Engineer: What surface does this 65-residue minibinder cover on the low molecular weight protein arginine phosphatase from a Bacillota bacterium?

The target is: MNNQTKSREENPLKVLFVCTGNTCRSPMAQAIAEKLQSEQAQLPSIEYCSAGLAAFAGESISPLAVQVLSELDIDFSQHRAHRLTSEMLAQADLILTMTNAQRNALLELDDSQIAKTFVLNRYINAEPVDIADPFGGSEETYRQTANQLHNSIGDLLEKFKNSLAQD

The starting binder is: MISRRYLLLMEIARFYLEEGDGELARRVIREFIERYREARERGEDDEEMIRLAEEALEELAEIAR

A model of the two together, with the target as the first chain:
Amino acid sequence: MNNQTKSREENPLKVLFVCTGNTCRSPMAQAIAEKLQSEQAQLPSIEYCSAGLAAFAGESISPLAVQVLSELDIDFSQHRAHRLTSEMLAQADLILTMTNAQRNALLELDDSQIAKTFVLNRYINAEPVDIADPFGGSEETYRQTANQLHNSIGDLLEKFKNSLAQD
Amino acid sequence: MISRRYLLLMEIARFYLEEGDGELARRVIREFIERYREARERGEDDEEMIRLAEEALEELAEIAR
């Protein structure tokens, strides 16, 4: 008797955004990606998550990040920081850091997933490669970071649309 | 129906080939081929997966030497 059953159901691709604290850049990237994904019915099913290399688990997202995201019609006020773990790295299909230094730091801690770990802007061929840290900056500084991420994440989703569509 | 994970693996391999990093490209292509062989043994491969496997093998042959 053939015990062949379909494998497990296809789970969505998992994209993990990483920064240092998971209170500014990576939660903004996650929030923007979720928003832009929801606006495009033709994208494949993708799950976004985020974590920080040195996050204090449970820390609230920066109030300024919440504010600038709300200007984009995104409510991310309930986000709590997650510390990056080896399980998260193994479960992710694509790992995107905000800066080159963060990618290097991640790989020094755990290089088992090096082949799927990229700096966001290098993966999409955008400049500047590093997303500047808005921490300690003004509302305008956070808005500039949010705009940069919006452009970068838009390009990322176009890359997914073009490369992950079936013919 | 094909898993989007296989498409992503091929996209990543192409990224490394374009950057000239043959070692990482080869690693990703080997992972794709291993997953394809496992799926075929379970009868889960399909026409599009076969096409991607052929592409992966061609790319691996180009970077082998």
């Amino acid at each position: 008797m053939n015990n062949q059953t379909k494998s497990r159901e296809e789970n969505p691709l998992k994209v993990l955004f990483v920064c240092t604290g998971n209170t500014c850049r990576s939660p903004m990237a996650q929030a923007i990606a979720e928003k832009l994904q929801s606006e495009q019915a033709q994208l494949p099913s993708i799950e976004y998550c985020s974590a920080g290399l040195a996050a204090f688990a449970g820390e609230s997202i920066s109030p300024l990040a919440v504010q600038v995201l709300s200007e984009l019609d995104i409510d991310f006020s309930q986000h709590r920081a997650h510390r990056l773990t080896s399980e998260m790295l193994a479960q992710a299909d694509l790992i995107l850091t905000m800066t080159n230094a963060q990618r290097n730091a991640l790989l020094e801690l755990d290089d088992s997933q090096i082949a799927k770990t990229f700096v966001l802007n290098r993966y999409i061929n955008a400049e500047p490669v590093d997303i500047a840290d808005p921490f300690g900056g003004s509302e305008e500084t956070y808005r500039q970071t949010a705009n940069q991420l919006h452009n970068s994440i838009g390009d990322l989703l176009e890359k997914f649309k073009n490369s992950l569509a079936q013919d | 129906m094909i898993s989007r994970r296989y498409l992503l693996l091929m996209e990543i391999a192409r990224f490394y080939l374009e950057e000239g990093d043959g070692e990482l490209a080869r690693r990703v292509i080997r992972e794709f081929i291993e997953r394809y062989r496992e799926a075929r043994e379970r009868g889960e491969d399909d026409e599009e997966m076969i096409r991607l496997a052929e592409e992966a093998l061609e790319e691996l042959a180009e970077i082998a030497r």

Analyst: It covers a hydrophobic patch with charged edges, mainly with the first of its three helices. Target Leu13, Phe118, Tyr123 and Leu164 supply nonpolar surface, bordered by Asp93, Arg122 and Lys159. All structures and binding outcomes here are computed, so experiments might show something different.

Engineer: How do Leu8Tyr and Phe15Ser, both in the binder's first helix, fare?

Analyst: This candidate is predicted to bind far worse. Leu8 originally rests against target Leu13 and Asp93, and Phe15 against Phe118, Arg122 and Tyr123. Afterward, the binder cannot be reliably placed. Crowding by tyrosine or loss of the phenylalanine ring could be responsible.

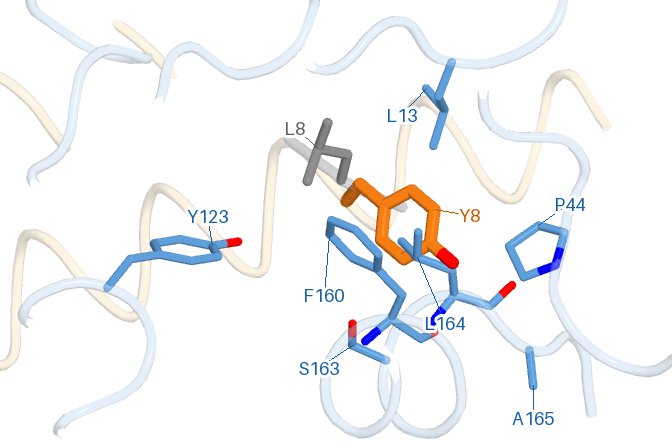
Leu8Tyr is overlaid on the earlier pose, old side chain gray and new orange, with target residues including Leu13, Tyr123 and Leu164 blue. Throughout, dashed lines are the polar contacts of just the one model drawn; the text counts only contacts that most of the models share.

Engineer: What about Ser3Lys in the opening loop, with Glu19Leu in the first helix?

Analyst: The pair is inferior by the score. Ser3 only grazes target Glu10, as Glu19 does Arg122, and neither replacement holds a contact. Binder Arg4 also loses its packing against target Gln166. Neither change can be blamed alone.

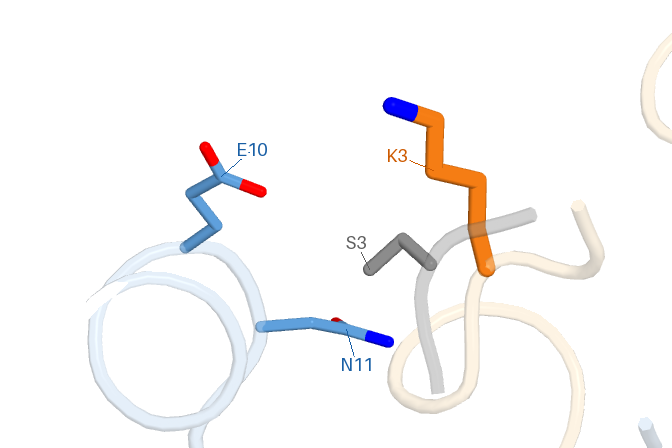
Ser3Lys is shown with target Glu10 and Asn11.

Engineer: And Ile12Met, midway along the first helix?

Analyst: Predicted binding is about the same. Flexible methionine keeps isoleucine's contact with target Phe118 and reaches Lys116. Binder Tyr16 gains a hydrogen bond to the target's Ile114 backbone, but binder Leu8 leaves target Leu13, perhaps offsetting the gains.

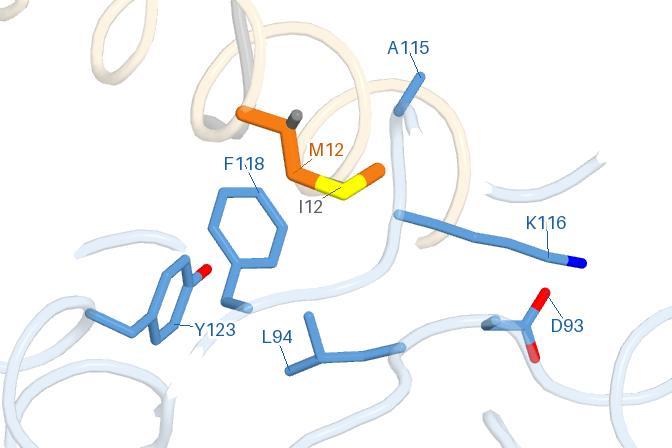
Ile12Met appears near target Lys116 and Phe118.

Engineer: What does Leu7Lys do in that helix?

Analyst: It is roughly level by the score. Lysine's hydrocarbon stem can stand in for leucine against target Leu164, and the residue adds a hydrogen bond to the Ala165 backbone. Elsewhere, binder Arg5 bonds to the target's Glu9 backbone, while binder Arg35 approaches the similarly charged target Arg8.

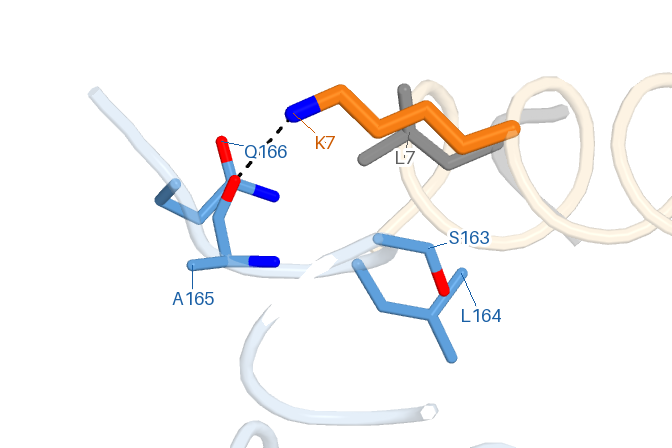
Leu7Lys is shown beside target Leu164 and Ala165.

Engineer: How about its neighbor, with Leu8Ser?

Analyst: That is predicted to bind far worse. Where leucine lies against target Leu13 and Asp93, small polar serine yields no dependable binding arrangement. Since this is a lone change, it suggests that position 8 needs nonpolar bulk.

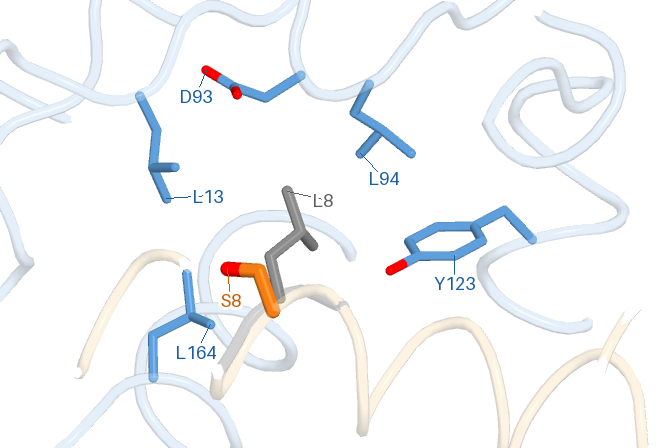
Leu8Ser is overlaid on the earlier pose, near target Leu13, Asp93 and Leu94.

Engineer: What happens with Val28Met in the second helix and Glu48Tyr in the third?

Analyst: The candidate is far inferior by the score. The original residues merely brush target Ala115 and Asp167, respectively, yet the binder's placement becomes uncertain. Such faint contacts do not explain so large a loss.

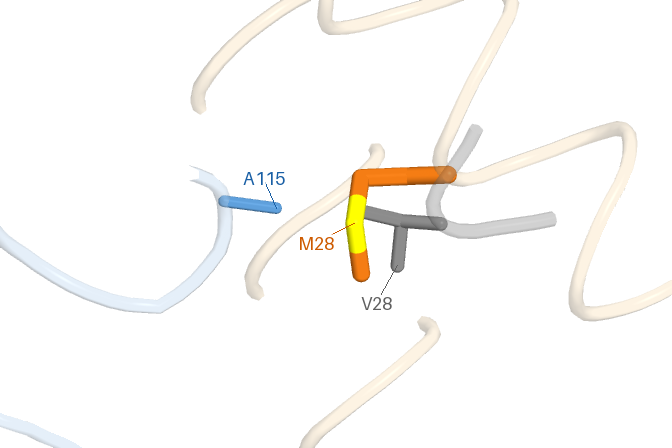
Val28Met appears with target Ala115.

Engineer: And Leu8Val with Tyr16Val, back in the first helix?

Analyst: Predicted binding is far worse, with no trustworthy fit. Valine is shorter than the leucine reaching target Leu13 and Asp93, and lacks the ring with which Tyr16 covers Ala115 and Phe118 while hydrogen bonding to the Ala115 backbone. It also suits helices poorly, so either change could contribute.

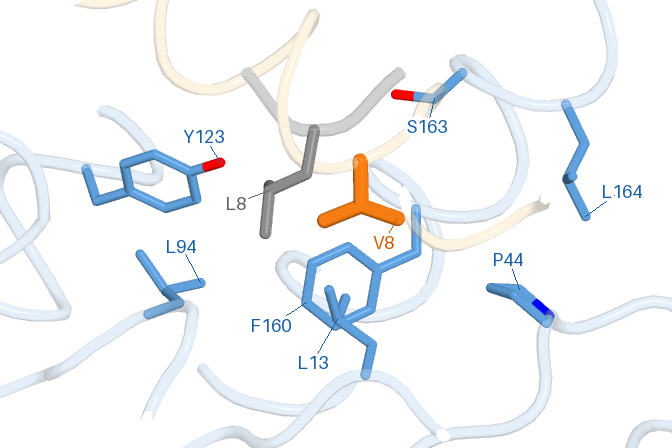
Leu8Val is shown among target Leu13, Leu94 and Leu164.

Engineer: What comes of Arg4Met and Glu11Tyr in the same helix?

Analyst: They are about even by the score, so the starting design remains the incumbent. Met4 keeps target Leu13 and Pro44 but gives up arginine's contacts with Leu164 and Gln166. Tyr11 trades a salt bridge to target Lys159 for a hydrogen bond, retains Ser163 and adds packing against Tyr123.

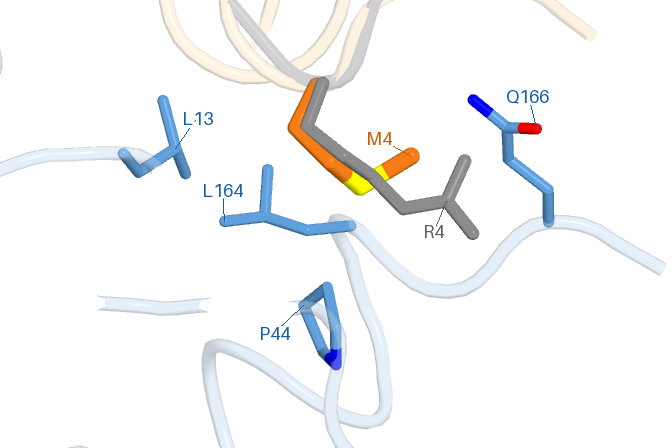
Arg4Met appears with target Leu13, Pro44, Leu164 and Gln166.

Engineer: What about Arg4Pro, at the start of that helix?

Analyst: It is predicted to bind better and becomes the incumbent. Proline keeps target Leu13 and Pro44 and loses Leu164 and Gln166, just as methionine does, so the contacts do not explain the gain. Its ring may steady the backbone, since proline often suits a helix's first turn.

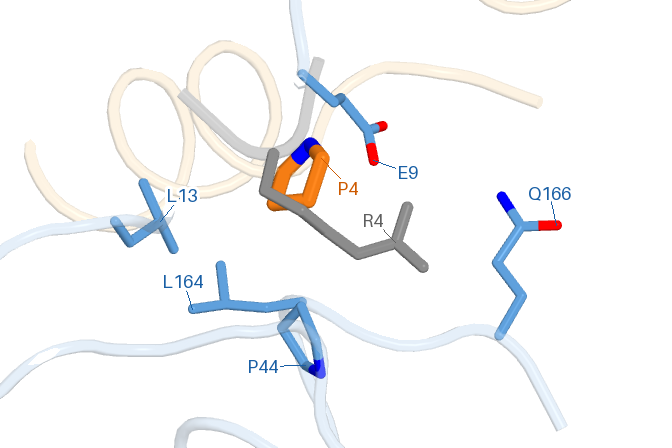
Arg4Pro is shown near target Leu13 and Pro44.

Engineer: How do the first-helix changes Leu7Tyr and Ile12Met do on that background?

Analyst: Together they are superior by the score, and both carry forward. Tyr7 extends beyond leucine's contact with target Leu164 to Ala165 and Gln166, hydrogen bonding to the latter's backbone. Met12 adds target Lys116 to Phe118. Binder Leu8, Leu24 and Glu48 also gain target Leu94, Ile114 and Gln166, respectively. Methionine's earlier neutral result points toward tyrosine, but no candidate isolates it.

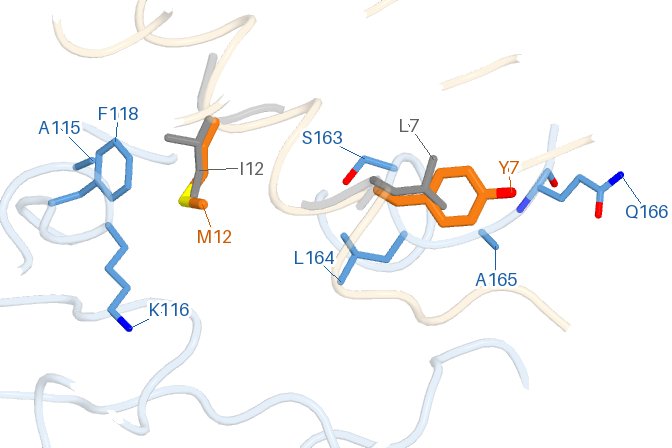
Ile12Met and Leu7Tyr appear with target Lys116, Phe118, Leu164 and Gln166.

Engineer: And Glu11Asn in the first helix, with Arg27Asn in the second?

Analyst: This candidate is predicted to bind far worse than the incumbent. Shorter, neutral Asn11 loses the salt bridge to target Lys159 and scarcely reaches Ser163, while position 27 loses its faint touch on Ser112 and Ile114. Binder Tyr7 also shifts from target Ala165 and Gln166 toward Ser163, so the damage may extend beyond lost charge.

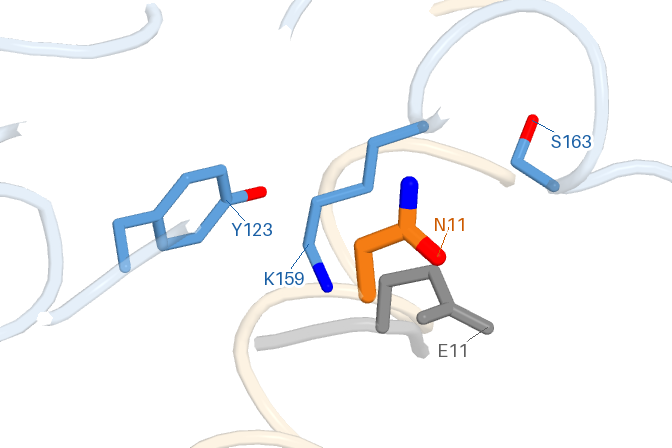
Glu11Asn is shown with target Tyr123, Lys159 and Ser163.

Engineer: What about Tyr7Phe and Glu19Ser, toward opposite ends of the first helix?

Analyst: They are inferior by the score. Phe7 lies against target Ser163, Leu164 and Gln166, but lacks the hydroxyl and loses the Gln166 backbone hydrogen bond. Ser19 forfeits the salt bridge that Glu19 makes with target Arg122 in the incumbent. Either polar loss could matter.

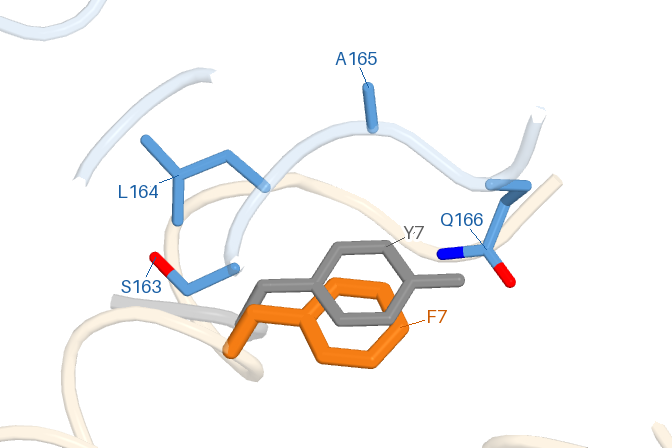
Tyr7Phe appears beside target Ser163 through Gln166.

Engineer: How does Tyr16His in the first helix fare with Arg27Ile in the second?

Analyst: The pair is predicted to bind better, giving a new incumbent. Histidine preserves tyrosine's packing against target Ala115 and Phe118 and its bond to the Ala115 backbone. Ile27 replaces a loosely engaged arginine and settles against Ala115, as does binder Val28, while Leu24 leaves it. Binder Glu38 gains a salt bridge to target Arg8, and Glu11 loses its own to Lys159. Better nonpolar cover of Ala115 is plausible, but the credit cannot be divided.

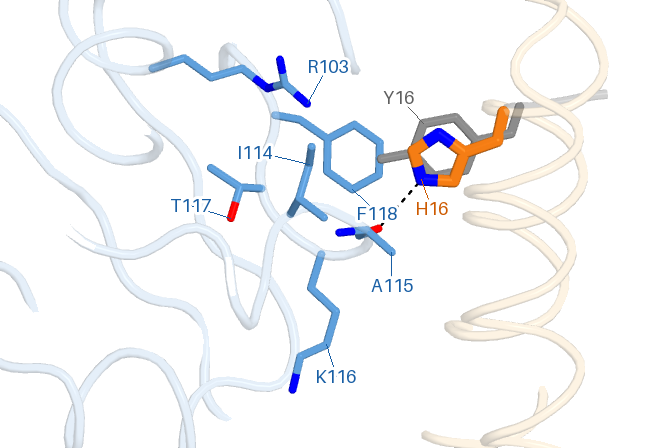
Tyr16His is shown near target Ile114, Ala115 and Phe118.

Engineer: What do Glu23Arg and Val28Leu do in the second helix?

Analyst: Predicted binding is essentially unchanged, and the incumbent stays. Arg23 skims target Ile114 where glutamate has no lasting contact, and the longer Leu28 reaches Lys116 as well as Ala115. Additional packing appears elsewhere too, without evident benefit.

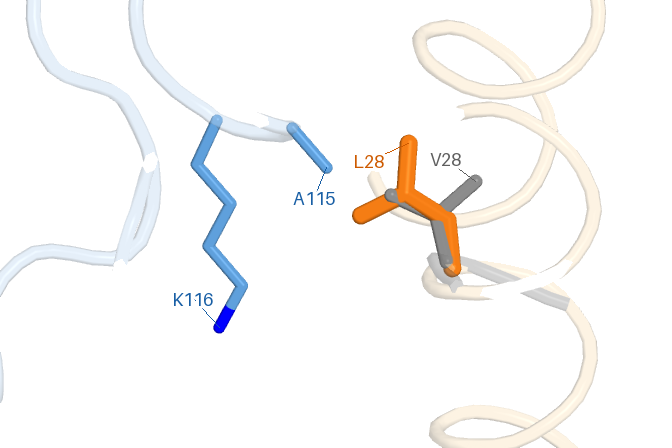
Val28Leu appears with target Ala115 and Lys116.

Engineer: And Tyr7Leu in the first helix, with Arg35Glu in the second?

Analyst: That combination is predicted to bind worse. Leu7 keeps only target Leu164, losing Ala165 and Gln166. Glu35 removes a like-charge pairing with target Arg8, but also the packing there and a salt bridge to Glu9. Binder Arg5 loses hydrogen bonds to that loop's backbone, although Glu11 regains its bridge to target Lys159. Either site could account for the decline.

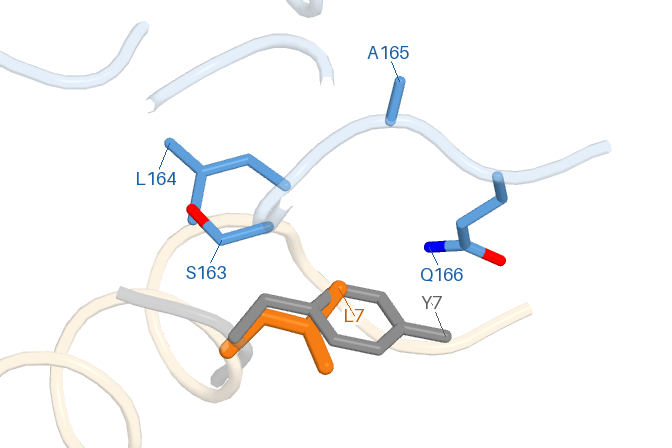
Tyr7Leu is shown beside target Leu164, Ala165 and Gln166.

Engineer: What about Leu24Ser in the second helix?

Analyst: It is comparable by the score and is not adopted. Leucine touches target Ile114, whereas serine touches Ala115, suggesting that this position does not require a large hydrophobic side chain.

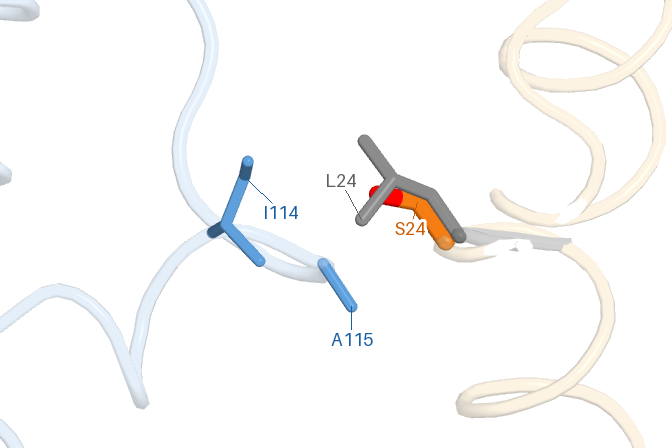
Leu24Ser appears with target Ile114 and Ala115.

Engineer: Which design comes out best overall?

Analyst: The one carrying Arg4Pro, Leu7Tyr, Ile12Met, Tyr16His and Arg27Ile. It is predicted to bind far better than the start, with a confidently modelled interface.

Its sequence is: MISPRYYLLMEMARFHLEEGDGELARIVIREFIERYREARERGEDDEEMIRLAEEALEELAEIAR

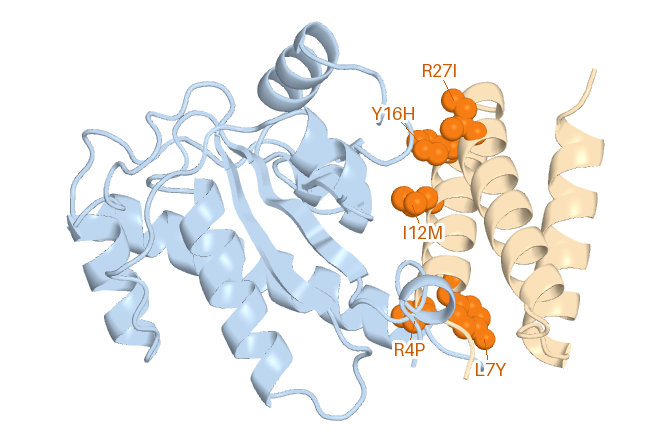
The whole final complex shows the target pale blue and the binder pale orange, with side chains that differ from the start as orange spheres.

Engineer: So what does this target want from a binder?

Analyst: The predictions favor a largely nonpolar face on the first helix: Pro4 against target Leu13 and Pro44, Leu8 against Leu94 and Leu164, and Met12, Phe15 and a hydrogen-bonding ring at position 16 around Phe118. From the second helix, hydrophobic Ile27 and Val28 cover target Ala115.

At the edges, they favor polar groups with reach. Binder Tyr7 bonds to the target's Gln166 backbone, while binder Arg5, Arg35 and Glu38 pair with target Asp93, Glu9 and Arg8, respectively.

The clearest thing to avoid is a small polar residue at binder position 8. Paired changes also argue, less directly, against tyrosine or valine there, removing the rings at 15 and 16, shortening Glu11, replacing Tyr7, Glu19 or Arg35, and combining Met28 with Tyr48. Extra contacts alone do not ensure better predicted binding.